Q: What surface does the binder cover?

A: A patch of strands and loops on a PemK/MazF family toxin, from a type II toxin-antitoxin system of an unclassified Algoriphagus. Basic side chains lie there beside hydrophobic ones.

Q: These are the sequences.

Target: MEGFVKGSNVVVSFPFSDLSASKRRPALVLANAENGDYLLCQITSKSIKDKWAIALPEDQIIEGPLFKESNILANRILTADQRIILYKAGFVDPTFRRKVVEQIIQLIS

Starting minibinder, 76 residues: MEAYLERRFRRASAMYNRYEDAIGAGASRRELERMFEEVKDFAERLLRAMRRNGASERLIAELEDLLDNVNVMRPR

Predicted starting complex, target first:
């Protein structure tokens, strides 16, 4: 299986919720974490005044038909096995991805 | 009333999953726009009904989360 590259917008499926069969969430790929794991960052549509929220302008989406008005939550990081990553839905400009990484570095420094 | 609103939530979730399946399958922009509008409208009406009828905080939060995911996956 071909891997997911840094900057991909992907959809992850969590296996259950008591109210539905699965819960699907969009995320930005930050890194290949080896052994089939990926480090991801949550994408939300909510207008958030958290200093860790980074607006994803439409012109920073260079692949895919989606993500018109979205924010990256630099403080909502997770590791996911590639088996729960359903598909790639888009790709962001590398300059924008680096901006997200800079915010994460500030959070964990 | 809670059970009724939960059944409506499951319908909204199923609608969203079908929309997600269409995205993954490479459906046309027109088809994605139609499916997006359908699930968004259904979920928004349901959210208003939940709030109006005093649905549990948990159920409202789950629908708000679903709507957030719908809106992230908005066609541009």
């Amino acid at each position: 299986m071909e891997g997911f590259v840094k900057g991909s917008n992907v959809v992850v499926s969590f296996p259950f919720s008591d109210l539905s069969a699965s819960k699907r969430r969009p995320a930005l790929v930050l890194a290949n974490a080896e052994n089939g794991d990926y480090l991801l960052c949550q994408i939300t549509s909510k207008s958030i005044k958290d200093k860790w929220a980074i607006a994803l302008p439409e012109d920073q989406i260079i692949e895919g038909p989606l993500f018109k008005e979205s924010n990256i939550l630099a403080n909502r990081i997770l590791t996911a096995d590639q088996r729960i990553i359903l598909y790639k839905a888009g790709f962001v400009d590398p300059t924008f991805r680096r901006k997200v990484v800079e915010q994460i570095i500030q959070l964990i420094s | 009333m809670e059970a009724y609103l939960e059944r409506r939530f499951r319908r909204a979730s199923a609608m969203y999953n079908r929309y997600e399946d269409a995205i993954g399958a490479g459906a046309s922009r027109r088809e994605l726009e139609r499916m997006f509008e359908e699930v968004k409208d259904f979920a928004e009406r349901l959210l208003r009904a939940m709030r109006r009828n005093g649905a549990s905080e948990r159920l409202i939060a789950e629908l708000e989360d679903l709507l957030d995911n719908v809106n992230v996956m908005r066609p541009r």

How do they meet?

A: Binder helices 1 and 3 and the tail lie against the target, including its basic K23, R24 and R25 and its hydrophobic V11, P26, L66 and F67. All structures and outcomes here are model predictions, plausible but untested by experiment. Each round edits the reference, the best design so far.

Q: What does D65E/V72R do in helix 3?

A: The modelled interface deteriorates sharply, and the binder has no reliable placement. In the reference, D65 forms salt bridges with target K23 and R25, while V72 nestles among target P26, I43, T44, S45 and F67. A long, charged arginine probably suits that niche poorly, but the two effects cannot be separated.

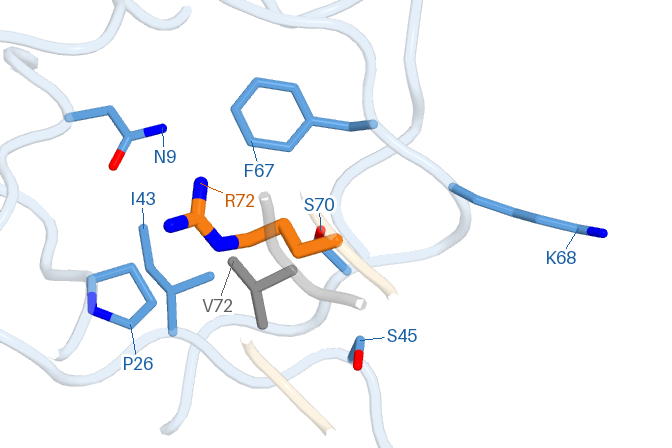
V72R near target P26, I43 and F67, with the old side chain gray, the new one orange and target residues blue. Throughout, dashed lines are the polar contacts of just the one model drawn; the description keeps to bonds found in a majority of the models.

Q: And D68T, in the same helix?

A: It ranks far worse. D68 hydrogen-bonds to target T44 and S45, including the S45 backbone. Threonine stays against T44 and K46, but only the bond from its own backbone to S45 survives. The carboxylate appears to be an anchor that a hydroxyl cannot replace.

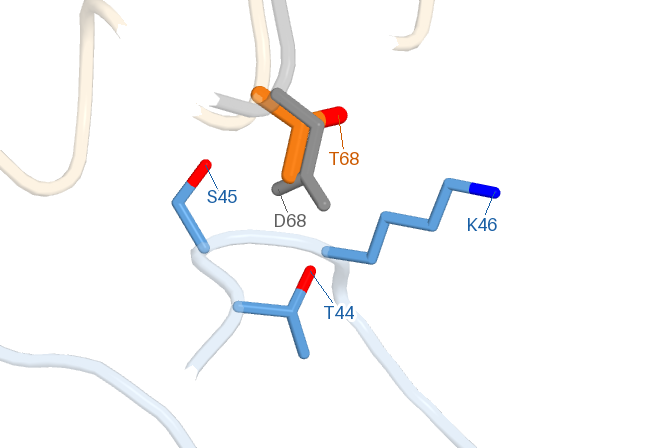
D68T with target T44, S45 and K46.

Q: What about R29Y/N69D?

A: The pair comes out behind in the prediction. Binder N69 gives up its hydrogen bond to the target R24 backbone, and the aspartate forms a salt bridge with R25. An amide can donate to a backbone carbonyl while a carboxylate cannot, which may matter more than the added charge. R29Y, in helix 2, also removes a faint contact with target P65.

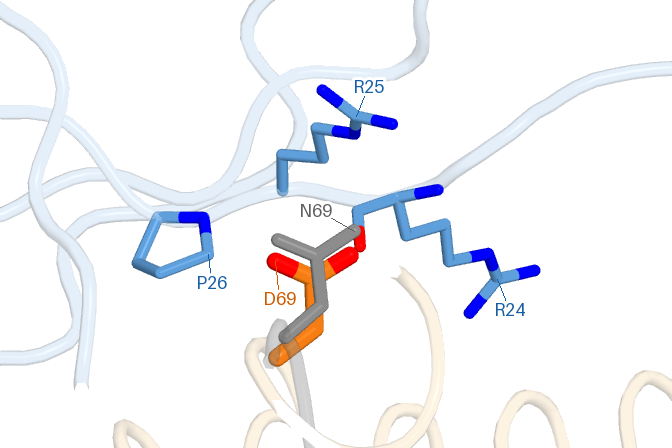
N69D with target R24, R25 and P26.

Q: How does E20S fare in helix 1?

A: It is predicted to improve binding, and joins the reference. Glutamate lies against target V11 and R24 and hydrogen-bonds to Y87. Serine bonds to both R24 and Y87, and its backbone also bonds to Y87. Binder Y16 gains a bond to the R24 backbone, so the shorter side chain may let the helix settle more closely.

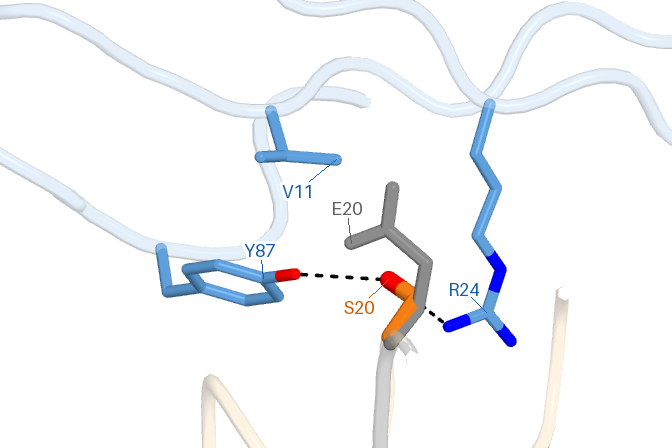
E20S with target V11, R24 and Y87.

Q: Further along that helix, I23V/G24H?

A: The modelled interface improves, and both edits carry forward. Valine keeps isoleucine's contacts with target L66 and Y87. Histidine rests against Y87, which glycine only grazes, and binder M73 gains contact with L66. Covering the tyrosine ring is a plausible benefit, though neither edit is tested alone.

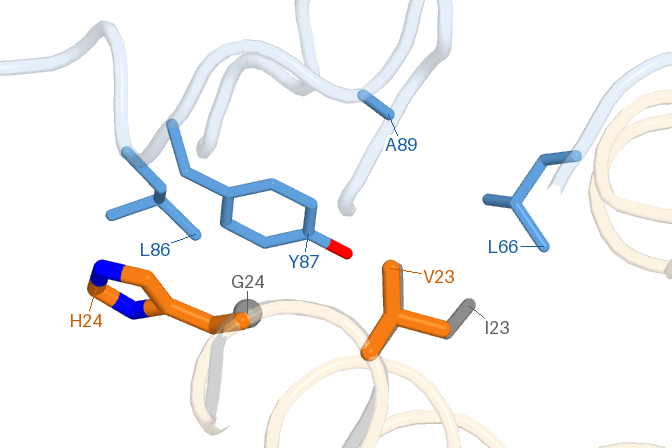
I23V/G24H with target L66, L86, Y87 and A89.

Q: What happens with S20P/E64P?

A: This design ranks far worse, with no dependable bound arrangement. Proline removes the hydroxyl that binder S20 offers target R24 and Y87, while E64 only brushes target K46. Both prolines fall within helices and lack a backbone NH, so either could distort the fold.

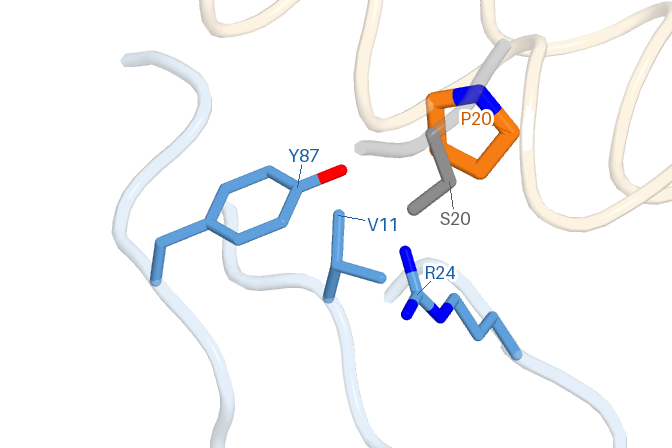
S20P with target V11, R24 and Y87.

Q: And S13L/M73E?

A: Together they are predicted to be very harmful. Binder M73 covers target V11, P26 and L66, whereas glutamate keeps only L66. Leucine at the scarcely engaged position 13 reaches target F16 and K23, and binder E6 and F9 leave target L19. Placing a charge on a hydrophobic patch is the likelier problem, but is not isolated.

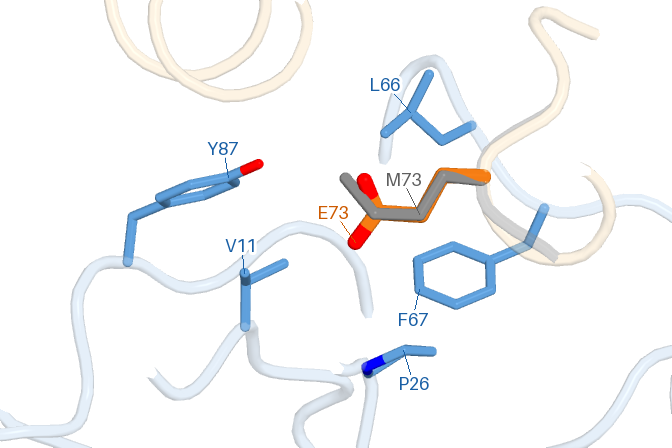
M73E with target V11, P26, L66 and F67.

Q: What does R74W do in the tail?

A: It ranks about level, so the reference stays. Both residues lie against target K68 and make a backbone-to-backbone hydrogen bond with F67. That bond needs no particular side chain, which may explain the tolerance.

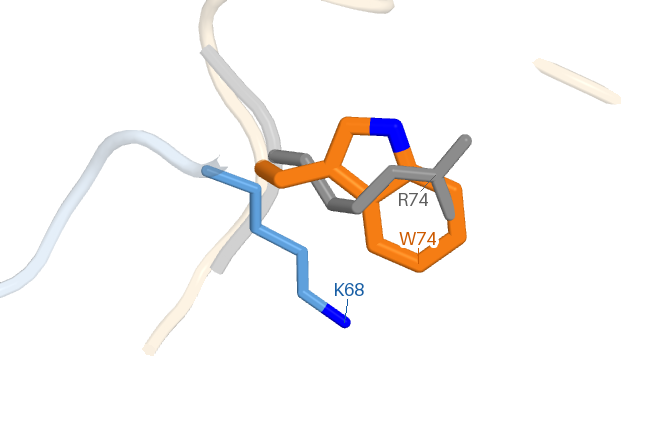
R74W with target K68.

Q: How about F9Y, early in helix 1?

A: The edit is predicted to be harmless, but brings no gain and is not kept. Either ring leans on target L19, and the added hydroxyl finds no target partner.

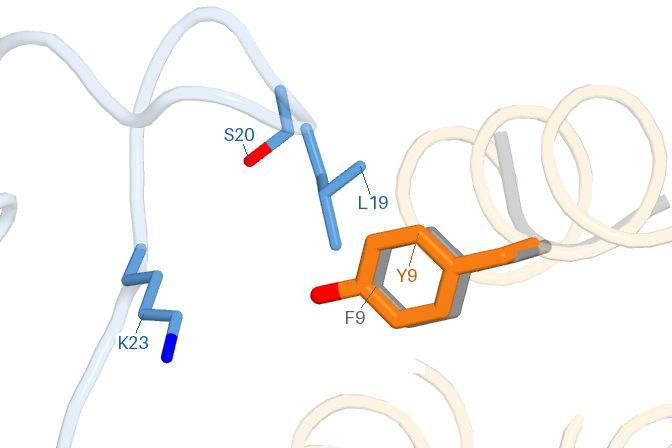
F9Y with target L19, S20 and K23.

Q: And Y16F/R74K?

A: The prediction hardly moves, and the reference stands. Phenylalanine stays against target R24 but loses tyrosine's hydrogen bond to its backbone, suggesting that this bond is dispensable. Lysine preserves the tail's contacts with target F67 and K68.

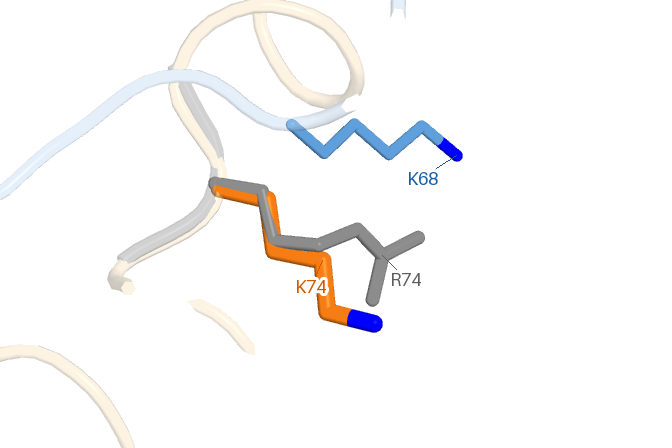
R74K with target K68.

Q: What comes of S20K?

A: It is predicted to impair binding severely, leaving no trustworthy placement. Serine's hydrogen bonds to target R24 and Y87 come from a compact side chain. Lysine is much longer and would bring a positive charge beside R24, so crowding and repulsion are both plausible.

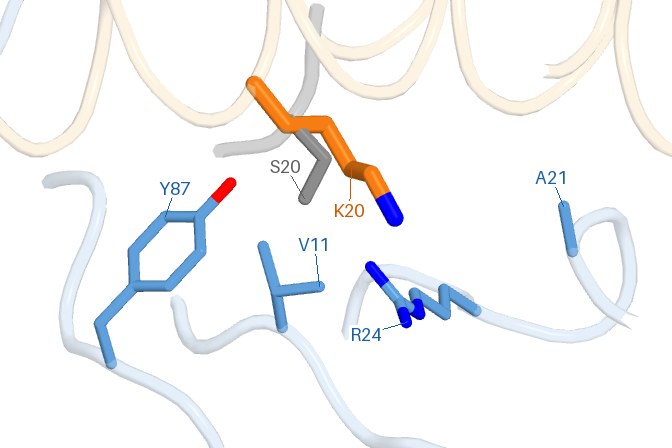
S20K with target V11, R24 and Y87.

Q: What about E6K/E62Q?

A: The pair ranks much the same and is dropped. Both binder positions still touch target L19, although glutamine loses the salt bridge from E62 to target K23. That bridge seems expendable, perhaps because binder D65 also pairs with K23.

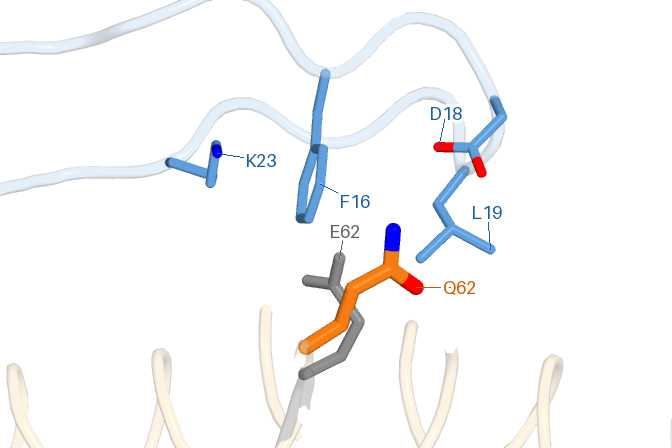
E62Q with target F16, D18, L19 and K23.

Q: And R10L/D65I?

A: The modelled interface deteriorates. Binder R10 hydrogen-bonds to the backbone of target D18 and L19, and D65 pairs with K23 and R25. The hydrophobic replacements can do neither and only skim the target. Either loss could account for the decline.

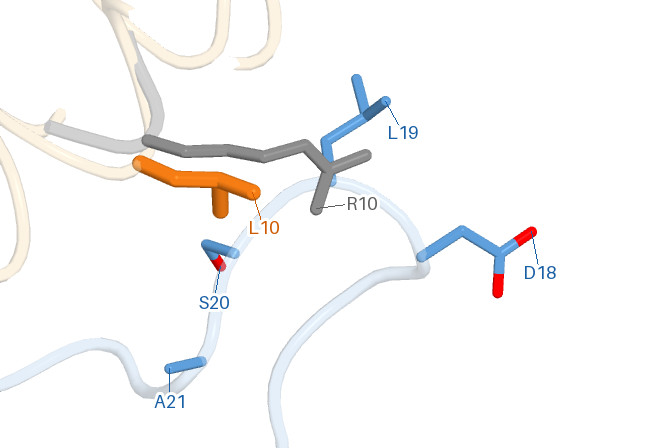
R10L with target D18, L19, S20 and A21.

Q: How does Y16E/Y19N do in helix 1?

A: It comes out far behind in the prediction. Glutamate gains a salt bridge with target R25 but abandons tyrosine's contacts with R24, and binder S20 loses its bond to R24 too. Asparagine drops a faint contact with target L66. Since phenylalanine is tolerated at 16, the ring may be what counts, though Y19N could contribute.

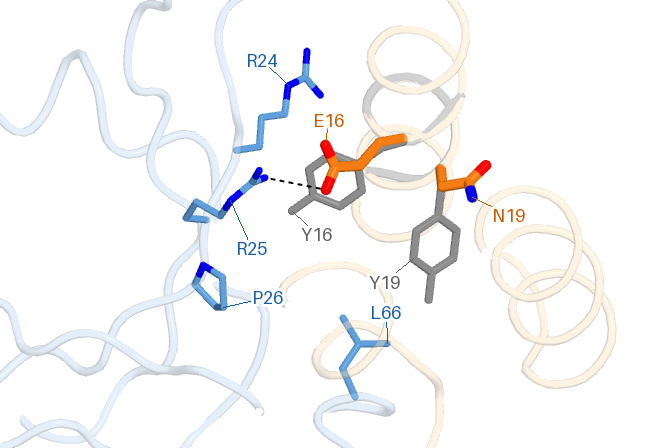
Y16E/Y19N with target R24, R25, P26 and L66.

Q: What follows from S20W/L32A?

A: A large deterioration of the modelled interface. Tryptophan spreads over target V11, R24 and P26 but forfeits serine's side-chain hydrogen bonds, and binder V23 leaves target L66. Its bulk may displace helix 1. L32A removes only a marginal contact with target P65, but could also loosen the binder's fold.

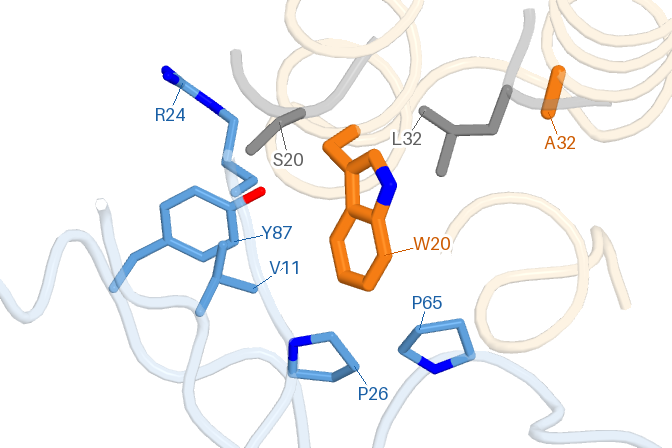
S20W/L32A with target V11, R24, P26, P65 and Y87.

Q: And S13N/R74H?

A: This pair comes out ahead in the prediction and enters the reference. Where binder S13 hardly reaches the target, asparagine touches F16 and hydrogen-bonds to the S22 backbone. Binder N17 also bonds to that backbone, and F9 shifts from target L19 to F16. Histidine keeps arginine's contacts with target F67 and K68, so S13N is the likelier source, though it is not tested alone.

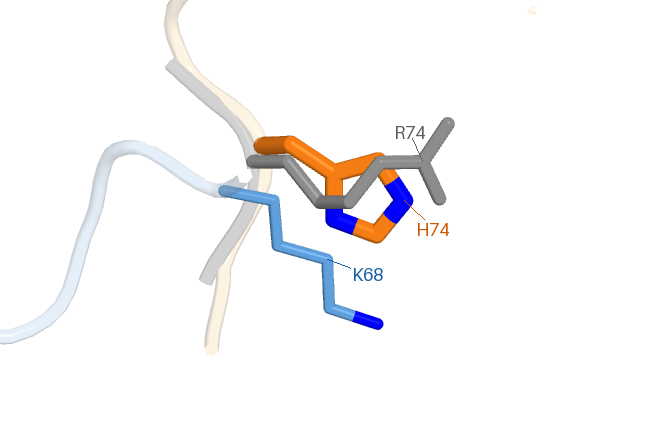
R74H with target K68.

Q: What does D68T/V72W do?

A: It ranks far worse. Threonine again loses aspartate's side-chain bonds to target T44 and S45. Tryptophan reaches target V11 but leaves T44 and S45, while binder M73 loses V11. D68T is already very harmful alone in an earlier prediction, so tryptophan's share is unclear.

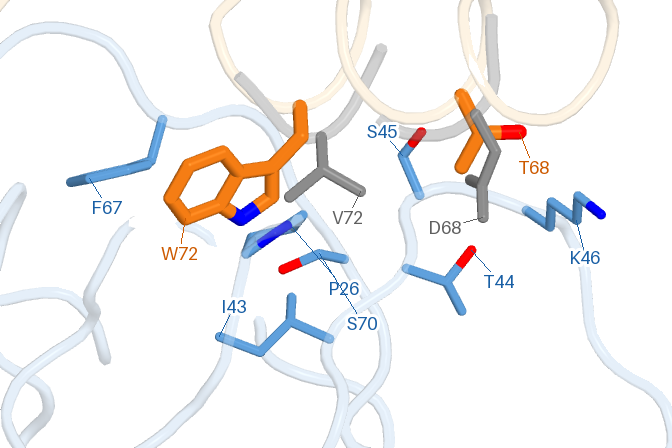
D68T/V72W with target P26, I43, T44, S45, K46 and F67.

Q: Which design is best overall?

A: The one carrying S13N/E20S/I23V/G24H/R74H. It ranks far better than the start, and its interface is predicted with confidence.

Final sequence: MEAYLERRFRRANAMYNRYSDAVHAGASRRELERMFEEVKDFAERLLRAMRRNGASERLIAELEDLLDNVNVMHPR

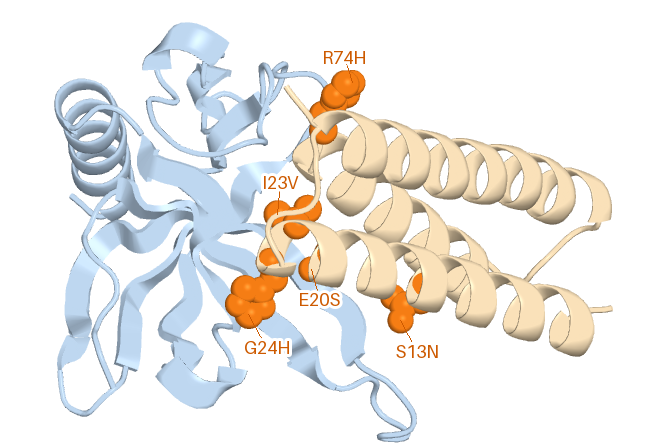
The final complex, with the target pale blue, the binder pale orange and side chains that differ from the start as orange spheres.

Q: What does this target want from a binder?

A: In helix 1, the predictions favor a small hydrogen-bonding residue at 20, with serine bridging target R24 and Y87. The best design surrounds it with an aromatic ring at 16 and D21 against target R24, V23 and H24 against target Y87, and N13 reaching the target S22 backbone.

In helix 3, they favor aspartate at 68 for target T44 and S45. Evidence from paired edits also supports aspartate at 65 for target K23 and R25, an amide at 69 for the R24 backbone, and hydrophobic V72 and M73 around target P26 and F67. The tail binds through backbone hydrogen bonds, and R76, never varied, makes extensive contacts from target E58 to K68. Binder positions 6, 9, 62 and 74 tolerate the substitutions tried.

The predictions argue against long or bulky residues at 20, threonine at 68 and, less directly, charges at 72 or 73 and prolines within helices. A new salt bridge to this basic surface is not enough: designs that gain one at 16 or 69 while giving up contacts with target R24 rank worse.